# Designing an antibody Fv against a bacterial ATP-binding protein

The starting design is an antibody Fv that rests mainly through its heavy-chain loops on the strands and neighbouring loops of a bacterial ATP-binding protein.

Target, possibly a single domain: MQQGESLTLEFKSDAKCLPDCDLIAAVVSLANTNGGSLILGVEGSGEVTGLHRKHQSMQGLSAFIANKTTPPVFVEVIGHQLDDCTIAQIIVQKSRQLISTSEDLLQHRRFVVA

Starting design: VH: EVHLVESGGGLVQPGRSLRLSCAASGFLAIIGSMHWVRQAPGKGLEWVSDINQDGSKTGYADSVKGRFTVSRDNAKNSLYLQMNSLRGEDTAIYYCAKGYTFRPPGRTKHFSVWGQGTTVTVSS VL: DIQMTQSPILLSASVGDRVTITCRASQSIGDDLNWYQQRTNGSPRLLIYAASSLRSGVPSRFSGSGSGTDFTLTINSLQPDDEADYYCQQIDSSNRATFGAGTRLEIK

Here is the predicted structure of the unmutated complex.
């Protein structure tokens, strides 16, 4: 994979309901490098597997991410339909400051039910 | 939604070259495979070529192998077909089509989005 | 290469009829069979994928069945807008695609 997901796009599977800590780690990684989009519901290979049924709503995700990052990262979250699958795009801008995860994130597992 | 618009068709003499473009727009236009499919006047659909998501693998129908080259530029969300040594039998409407692989293990591929086509006429 | 044999080549029917188009693959393709509609002067449009899965937005009067080598597209209660060419298609793991020769459906 010469230019795959590392060129401003990072894919994360949600087929098995992506844990919050993995989501936040991916956002932090993008913010600390060059920014980009985190695409939830697409495999690293580019296969479209969609959002888990428990993650069909993206309401509150931006606020959740801001609360779990230090300093807070403010992202834009956009849902997309590809045929009958829903996927999420989380737009992360490069941070001028080094971003870390909040300890509260790792103790506080919550996600929106579909 | 993804939209596909083909361009570059026209009238050319046999033996000459032509380059088709397909501009993709919409979210994640870069993921998935891209395909060229042609349709000669009064005939059915014929698959011509494909290219995978990162451009590392390409395929061609036997009728065009060695003469046609597919490429994509993911920064521009564009697909190209370089057609060399054109023959009368290459006369057709050329469609751009986009395929996704859905649900692991990638159970069924299909062409989800089609363009409106661009016409190539090879005539002396 | 996999050959797709589609029949009939031409089908003429009346509004309200039930029509059936068949497609046979030269070797087993599981359920990796798609159906496309192409109206006069239009682009192809996906109707059915994975042999029997109806694409969102396609009327429920369309249905697909079959597996292995023999596949069927059925249109119940034919409507005037169903006048079109219909193509079956398979795509292998290497993205090589093969279409049937097509069926022209004419409405009387």
């Amino acid at each position: 994979m010469q230019q795959g997901e590392s060129l401003t796009l990072e894919f994360k599977s949600d087929a098995k309901c992506l844990p919050d800590c993995d989501l936040i780690a991916a956002v932090v990684s993008l913010a600390n490098t060059n920014g980009g989009s985190l695409i939830l519901g697409v495999e690293g290979s580019g296969e479209v597997t969609g959002l888990h049924r428990k993650h069909q709503s993206m309401q509150g995700l931006s606020a959740f991410i801001a609360n779990k990052t230090t300093p807070p990262v403010f992202v834009e979250v956009i849902g997309h339909q590809l045929d009958d699958c829903t996927i999420a795009q989380i737009i992360v801008q490069k941070s001028r400051q080094l971003i870390s995860t909040s300890e509260d994130l790792l103790q506080h597992r919550r996600f929106v039910v579909a | 939604e993804v939209h596909l618009v083909e361009s570059g068709g026209g009238l050319v003499q046999p033996g000459r070259s032509l380059r088709l473009s397909c501009a993709a727009s919409g979210f994640l236009a870069i993921i998935g495979s891209m395909h060229w499919v042609r349709q000669a006047p009064g005939k059915g659909l014929e698959w011509v070529s494909d290219i995978n998501q990162d451009g590392s693998k390409t395929g061609y129908a036997d009728s065009v192998k060695g003469r046609f080259t597919v490429s994509r530029d993911n920064a521009k969300n564009s697909l190209y077909l370089q057609m060399n040594s054109l023959r009368g039998e290459d006369t057709a409407i050329y469609y751009c089509a986009k395929g996704y692989t859905f649900r692991p293990p990638g159970r069924t591929k299909h062409f989800s989005v089609w363009g409106q086509g661009t016409t190539v006429t090879v005539s002396s | 290469d996999i050959q797709m044999t589609q029949s009939p080549i031409l089908l003429s029917a009346s509004v309200g009829d039930r029509v059936t188009i068949t497609c046979r693959a030269s070797q087993s393709i599981g359920d990796d069979l798609n159906w496309y509609q192409q109206r006069t002067n239009g682009s192809p449009r996906l109707l059915i994928y994975a042999a029997s899965s109806l694409r969102s937005g396609v009327p429920s009067r369309f249905s697909g069945s079959g597996s292995g080598t023999d596949f069927t597209l059925t249109i119940n209660s034919l409507q005037p807008d169903d006048e079109a060419d219909y193509y079956c298609q398979q795509i292998d793991s290497s993205n090589r695609a093969t279409f049937g020769a097509g069926t022209r459906l004419e409405i009387k």

All structures and binding effects here are computed, not measured. Residues are numbered sequentially along each chain.

In heavy-chain CDR-H1, Phe27 lies against target Ile39, His80 and Gln89, Leu28 against target Ile87, Ile30 against target Leu9, and Ile31 against target Phe11 and Val42. In heavy-chain CDR-H3, Tyr100 and Phe102 cover target Val48 and Leu82, while Thr101 and Arg103 form backbone hydrogen bonds with target Val48. An acidic target loop supplies further polar contacts: its Asp83 engages heavy-chain His110 and Ser112 and light-chain Arg55, and its Asp84 engages light-chain Tyr49.

## Heavy-chain Phe27 to Ile, Ile31 to Thr and Tyr100 to His

These replacements sharply decrease predicted affinity, and the starting design stays. The candidate cannot be placed reliably, so its contacts are unknown. All three side chains become smaller and two more polar, which probably weakens hydrophobic packing, although their effects cannot be separated.

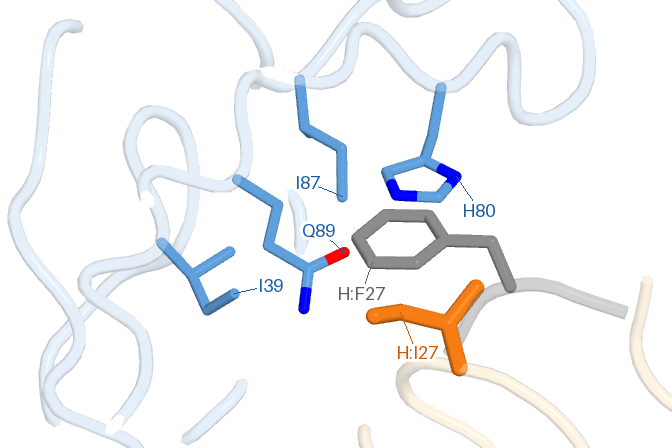
Heavy-chain Phe27 to Ile beside target Ile39, His80, Ile87 and Gln89, with the old side chain gray, the new orange and target residues blue. Throughout, dashed lines are the polar contacts of just the one model drawn; the text follows the consensus of the predictions, so the two can differ.

## Heavy-chain Ile30 to Gly, Tyr100 to Ile and His110 to Arg

Predicted affinity is essentially unchanged, so the candidate is set aside. Gly30 has no side chain to reach target Leu9, and Ile100 keeps target Val48 but loses target Leu82. In CDR-H3, Arg110 turns the hydrogen bond with target Asp83 into a salt bridge, perhaps offsetting the lost packing.

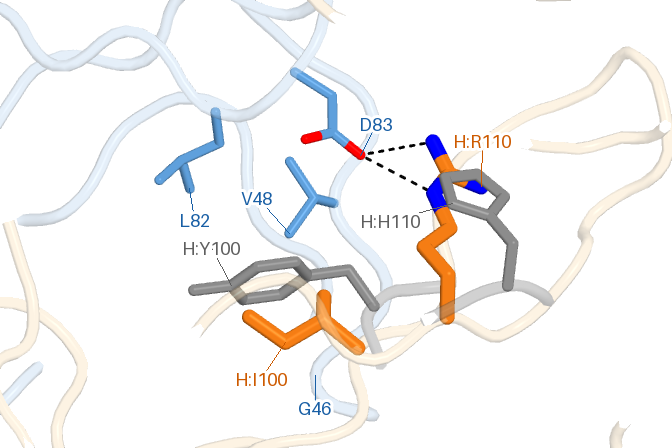
Heavy-chain Tyr100 to Ile and His110 to Arg, with target Val48, Leu82 and Asp83.

## Heavy-chain Ile30 to Val and Asp54 to Thr

This pair leaves predicted affinity about level and is not kept. The pose shifts, yet the shorter Val30 still meets target Leu9. In CDR-H2, neither Asp54 nor Thr54 touches the target consistently.

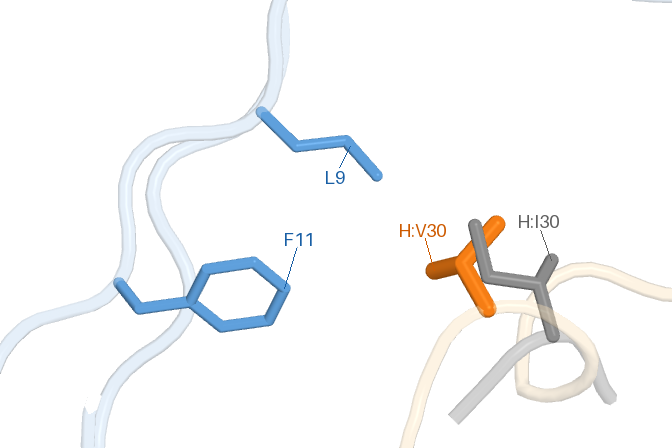
Heavy-chain Ile30 to Val near target Leu9 and Phe11.

## Heavy-chain Ile30 to Leu, Thr101 to Val and Pro104 to Arg

Predicted affinity increases, making this the best design so far. Leu30 preserves the contact with target Leu9. Val101, like threonine, lies against target Glu47 and bonds to target Val48 through its backbone.

The new contacts are charged. In CDR-H3, Arg104 forms a salt bridge with target Asp84 where proline had no lasting contact, and heavy-chain Arg107 gains one with target Glu47. Better charge matching is a plausible cause, though no replacement is tested alone.

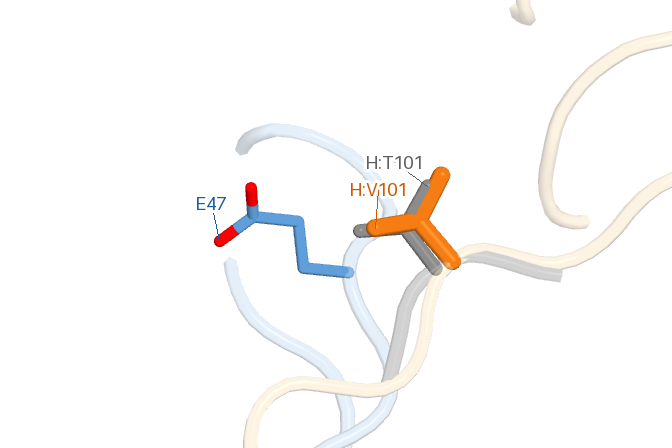
Heavy-chain Thr101 to Val beside target Glu47.

## Heavy-chain Leu28 to Val and His110 to Arg

Against the best design so far, predicted affinity holds steady, and neither replacement is retained. Leu28 now rests on target His80 and Leu82, and valine does likewise. Arg110 again exchanges a hydrogen bond for a salt bridge with target Asp83, without evident net benefit.

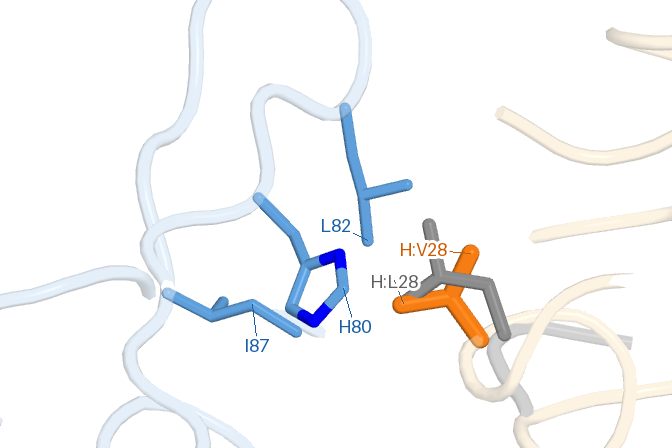
Heavy-chain Leu28 to Val among target His80, Leu82 and Ile87.

## Heavy-chain Gly26 to Gln and Tyr100 to Ser

A large decrease in predicted affinity rules out this candidate, for which no dependable pose emerges. Gly26 in CDR-H1 has no stable target contact to lose, whereas Tyr100 covers target Leu82. Small, polar serine probably cannot supply that packing, although replacing flexible glycine could also strain its loop.

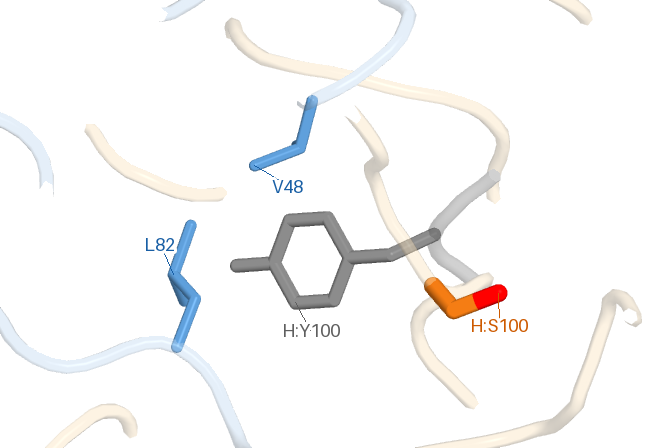
Heavy-chain Tyr100 to Ser, overlaid on the earlier pose, with target Val48 and Leu82.

## Heavy-chain Gly99 to Leu and Arg107 to Ile

Together these CDR-H3 replacements increase predicted affinity, and both carry forward. The contacts do not explain why: position 99 has no consistent target partner before or after, and Ile107 gives up the salt bridge with target Glu47.

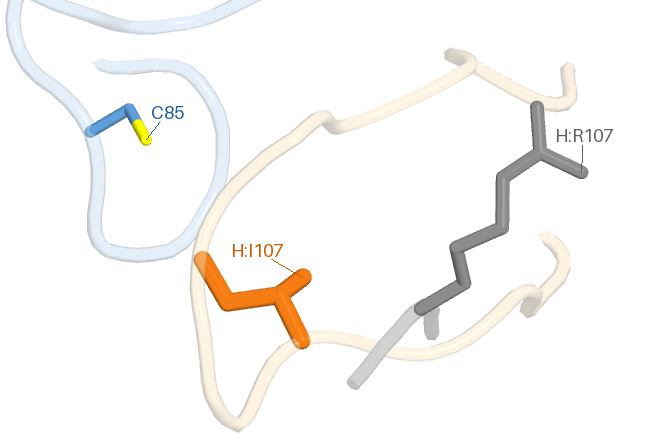
Heavy-chain Arg107 to Ile, with the old binder overlaid on the new pose and target Cys85 shown.

## Light-chain Tyr49 to Asn and Ser56 to Gln

Here predicted affinity decreases, and the pair is dropped. Framework Tyr49 hydrogen-bonds to target Asp84, which the shorter asparagine apparently cannot reach. Position 56 in CDR-L2 makes no lasting contact in either form, so the missing bond is the likelier cause.

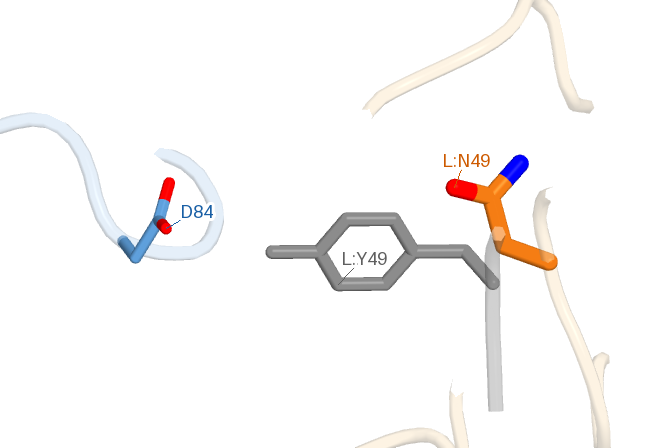
Light-chain Tyr49 to Asn near target Asp84.

## Heavy-chain Ile31 to Asp, Val101 to Arg and His110 to Asp

Predicted affinity decreases steeply, and the candidate is discarded. Its placement is uncertain, leaving only the old contacts as clues. Asp31 would bring charge to hydrophobic target Phe11 and Val42, and Asp110 might repel target Asp83. Arg101 could complement target Glu47, but its bulk might disturb the backbone pairing with target Val48.

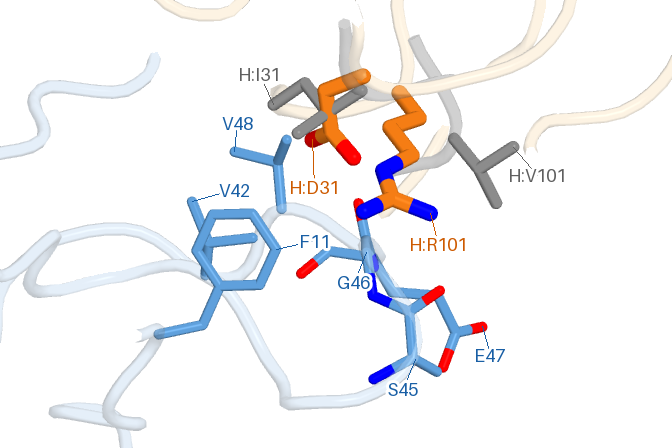
Heavy-chain Val101 to Arg and Ile31 to Asp, overlaid on the earlier pose, with target Phe11, Val42, Glu47 and Val48.

## Heavy-chain Ala29 to Phe and His110 to Arg

An increase in predicted affinity makes this the best design so far. Arg110 forms a salt bridge with target Asp83 in place of histidine's hydrogen bond. Phe29 in CDR-H1, like alanine, finds no regular target partner, and heavy-chain Ile31 loses target Val42.

Because Arg110 also appears in two neutral candidates, the bridge may not be the whole explanation. Phe29 could reshape its loop, or the earlier companion replacements could have masked a benefit.

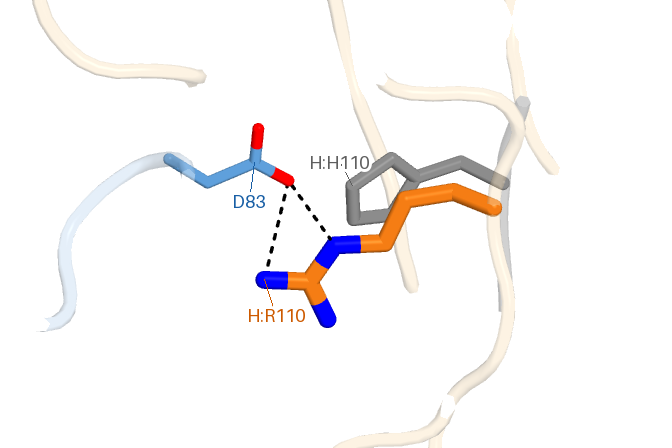
Heavy-chain His110 to Arg beside target Asp83.

## Heavy-chain Phe27 to Asp and Phe102 to Trp

This candidate greatly decreases predicted affinity and is not kept. Asp27 retains target Gln89 and adds a hydrogen bond to it, but loses target His80. Trp102 meets the same target residues as phenylalanine: Val48, Leu82, Asp83 and Cys85.

Elsewhere in the heavy chain, Tyr100 regains target Val48, while Leu28 loses target Leu82 and Arg104 loses target Cys85. Added charge at 27 and added bulk at 102 may both unsettle the packing.

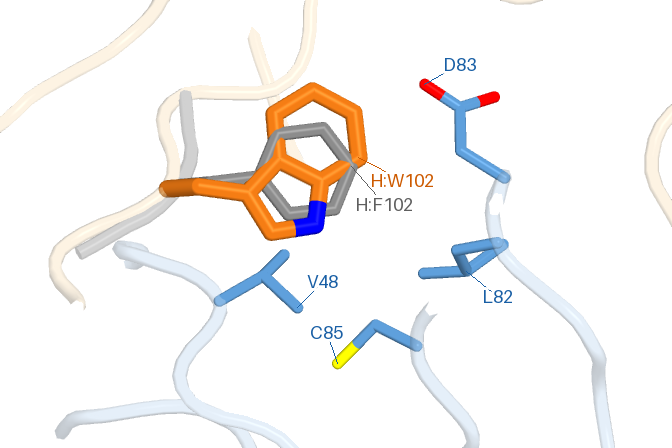
Heavy-chain Phe102 to Trp among target Val48, Leu82, Asp83 and Cys85.

## Heavy-chain Leu30 to Ile and Phe102 to Trp, light-chain Arg55 to His

With these three, predicted affinity decreases, so the best design so far stands. Ile30 keeps target Leu9 and Trp102 keeps phenylalanine's partners. In CDR-L2, His55 touches target Asp83 without arginine's salt bridge.

Heavy-chain Tyr100 again gains target Val48, but Phe27 loses target Gln89, Leu28 loses target Leu82, and Arg103 loses a salt bridge with target Glu47. Weaker charge pairing and crowding by tryptophan are both plausible causes.

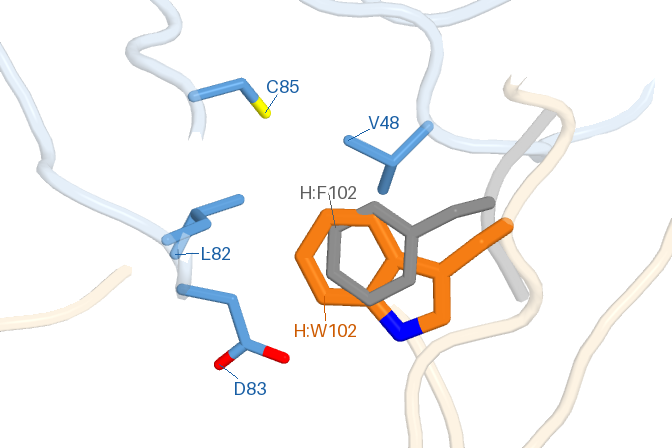
Target Val48, Leu82, Asp83 and Cys85 around the heavy-chain Phe102 to Trp replacement.

## Heavy-chain Arg104 to Trp and light-chain Tyr49 to Ser

The result is a large decrease in predicted affinity, and neither replacement stays. Arg104 by now lies along target Thr49 and Cys85, and tryptophan retains only the former. Light-chain Ser49 forfeits the hydrogen bond to target Asp84. Heavy-chain Arg103 also loses its salt bridge with target Glu43 and its packing against target Glu47. Both candidates that shorten light-chain Tyr49 fare poorly, suggesting that its reach matters.

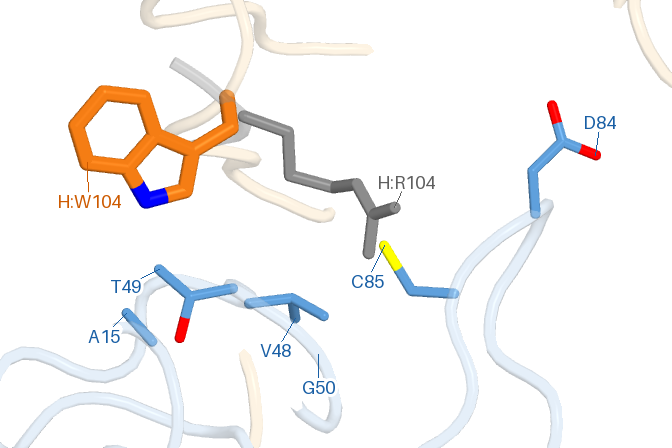
Heavy-chain Arg104 to Trp near target Thr49, Asp84 and Cys85.

## Heavy-chain Phe27 to Leu, Leu28 to Ile and Lys57 to Arg

Predicted affinity increases, and all three replacements are kept. Where Phe27 rests on target His80 and Gln89, Leu27 only grazes the histidine. Position 28, however, goes from touching target His80 and Leu82 to touching target Leu9, Ile39, His80 and Gln89. Position 57 in CDR-H2 still has no persistent contact. Ile28 appears to take over as the loop's hydrophobic anchor, perhaps using room left by the smaller Leu27.

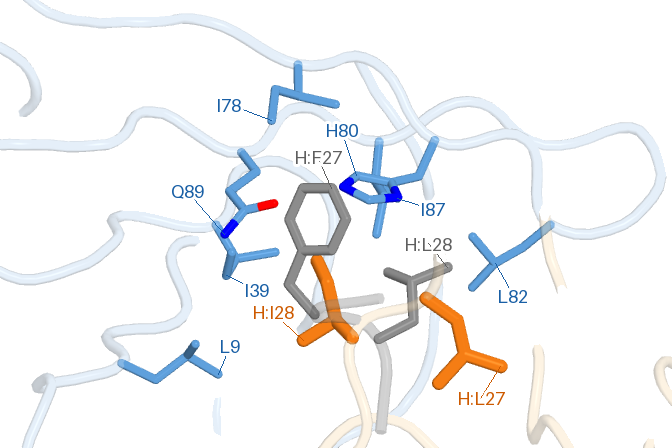
Heavy-chain Leu28 to Ile and Phe27 to Leu, with target Leu9, Ile39, His80, Leu82 and Gln89.

## The resulting design and what the target wants

This last candidate is the best overall, with a confidently modelled interface and a large increase in predicted affinity over the start.

Final design: VH: EVHLVESGGGLVQPGRSLRLSCAASGLIFLIGSMHWVRQAPGKGLEWVSDINQDGSRTGYADSVKGRFTVSRDNAKNSLYLQMNSLRGEDTAIYYCAKLYVFRRPGITKRFSVWGQGTTVTVSS VL: DIQMTQSPILLSASVGDRVTITCRASQSIGDDLNWYQQRTNGSPRLLIYAASSLRSGVPSRFSGSGSGTDFTLTINSLQPDDEADYYCQQIDSSNRATFGAGTRLEIK

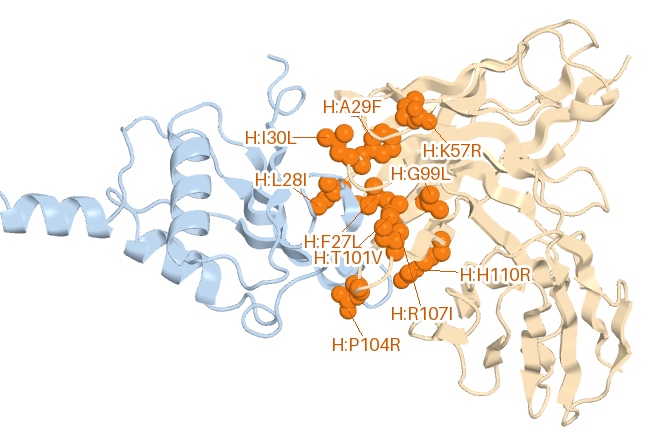
The final complex, with the target pale blue, the binder pale orange and side chains that differ from the start as orange spheres.

The predictions favor hydrophobic side chains over the target's strands. Heavy-chain Ile28, Leu30 and Ile31 cover the patch around target Leu9, Phe11 and Ile39, while heavy-chain Tyr100 and Phe102 cover the one around target Val48 and Leu82. Heavy-chain positions 101 and 103 add backbone hydrogen bonds to target Val48.

Around this core, they favor positive charges and hydrogen-bond donors. Heavy-chain Arg103 pairs with target Glu43 and Glu47, and heavy-chain Arg104 bonds to the backbone of target Thr49. Target Asp83 takes heavy-chain Arg110 and Ser112 and light-chain Arg55, while target Asp84 takes light-chain Tyr49.

Since every candidate combines replacements, the cautions are inferences. The predictions disfavor polar residues at heavy-chain 31, smaller polar residues at heavy-chain 100, aspartate at heavy-chain 27 or 110, tryptophan at heavy-chain 102 or 104, and shorter side chains at light-chain 49 or 55.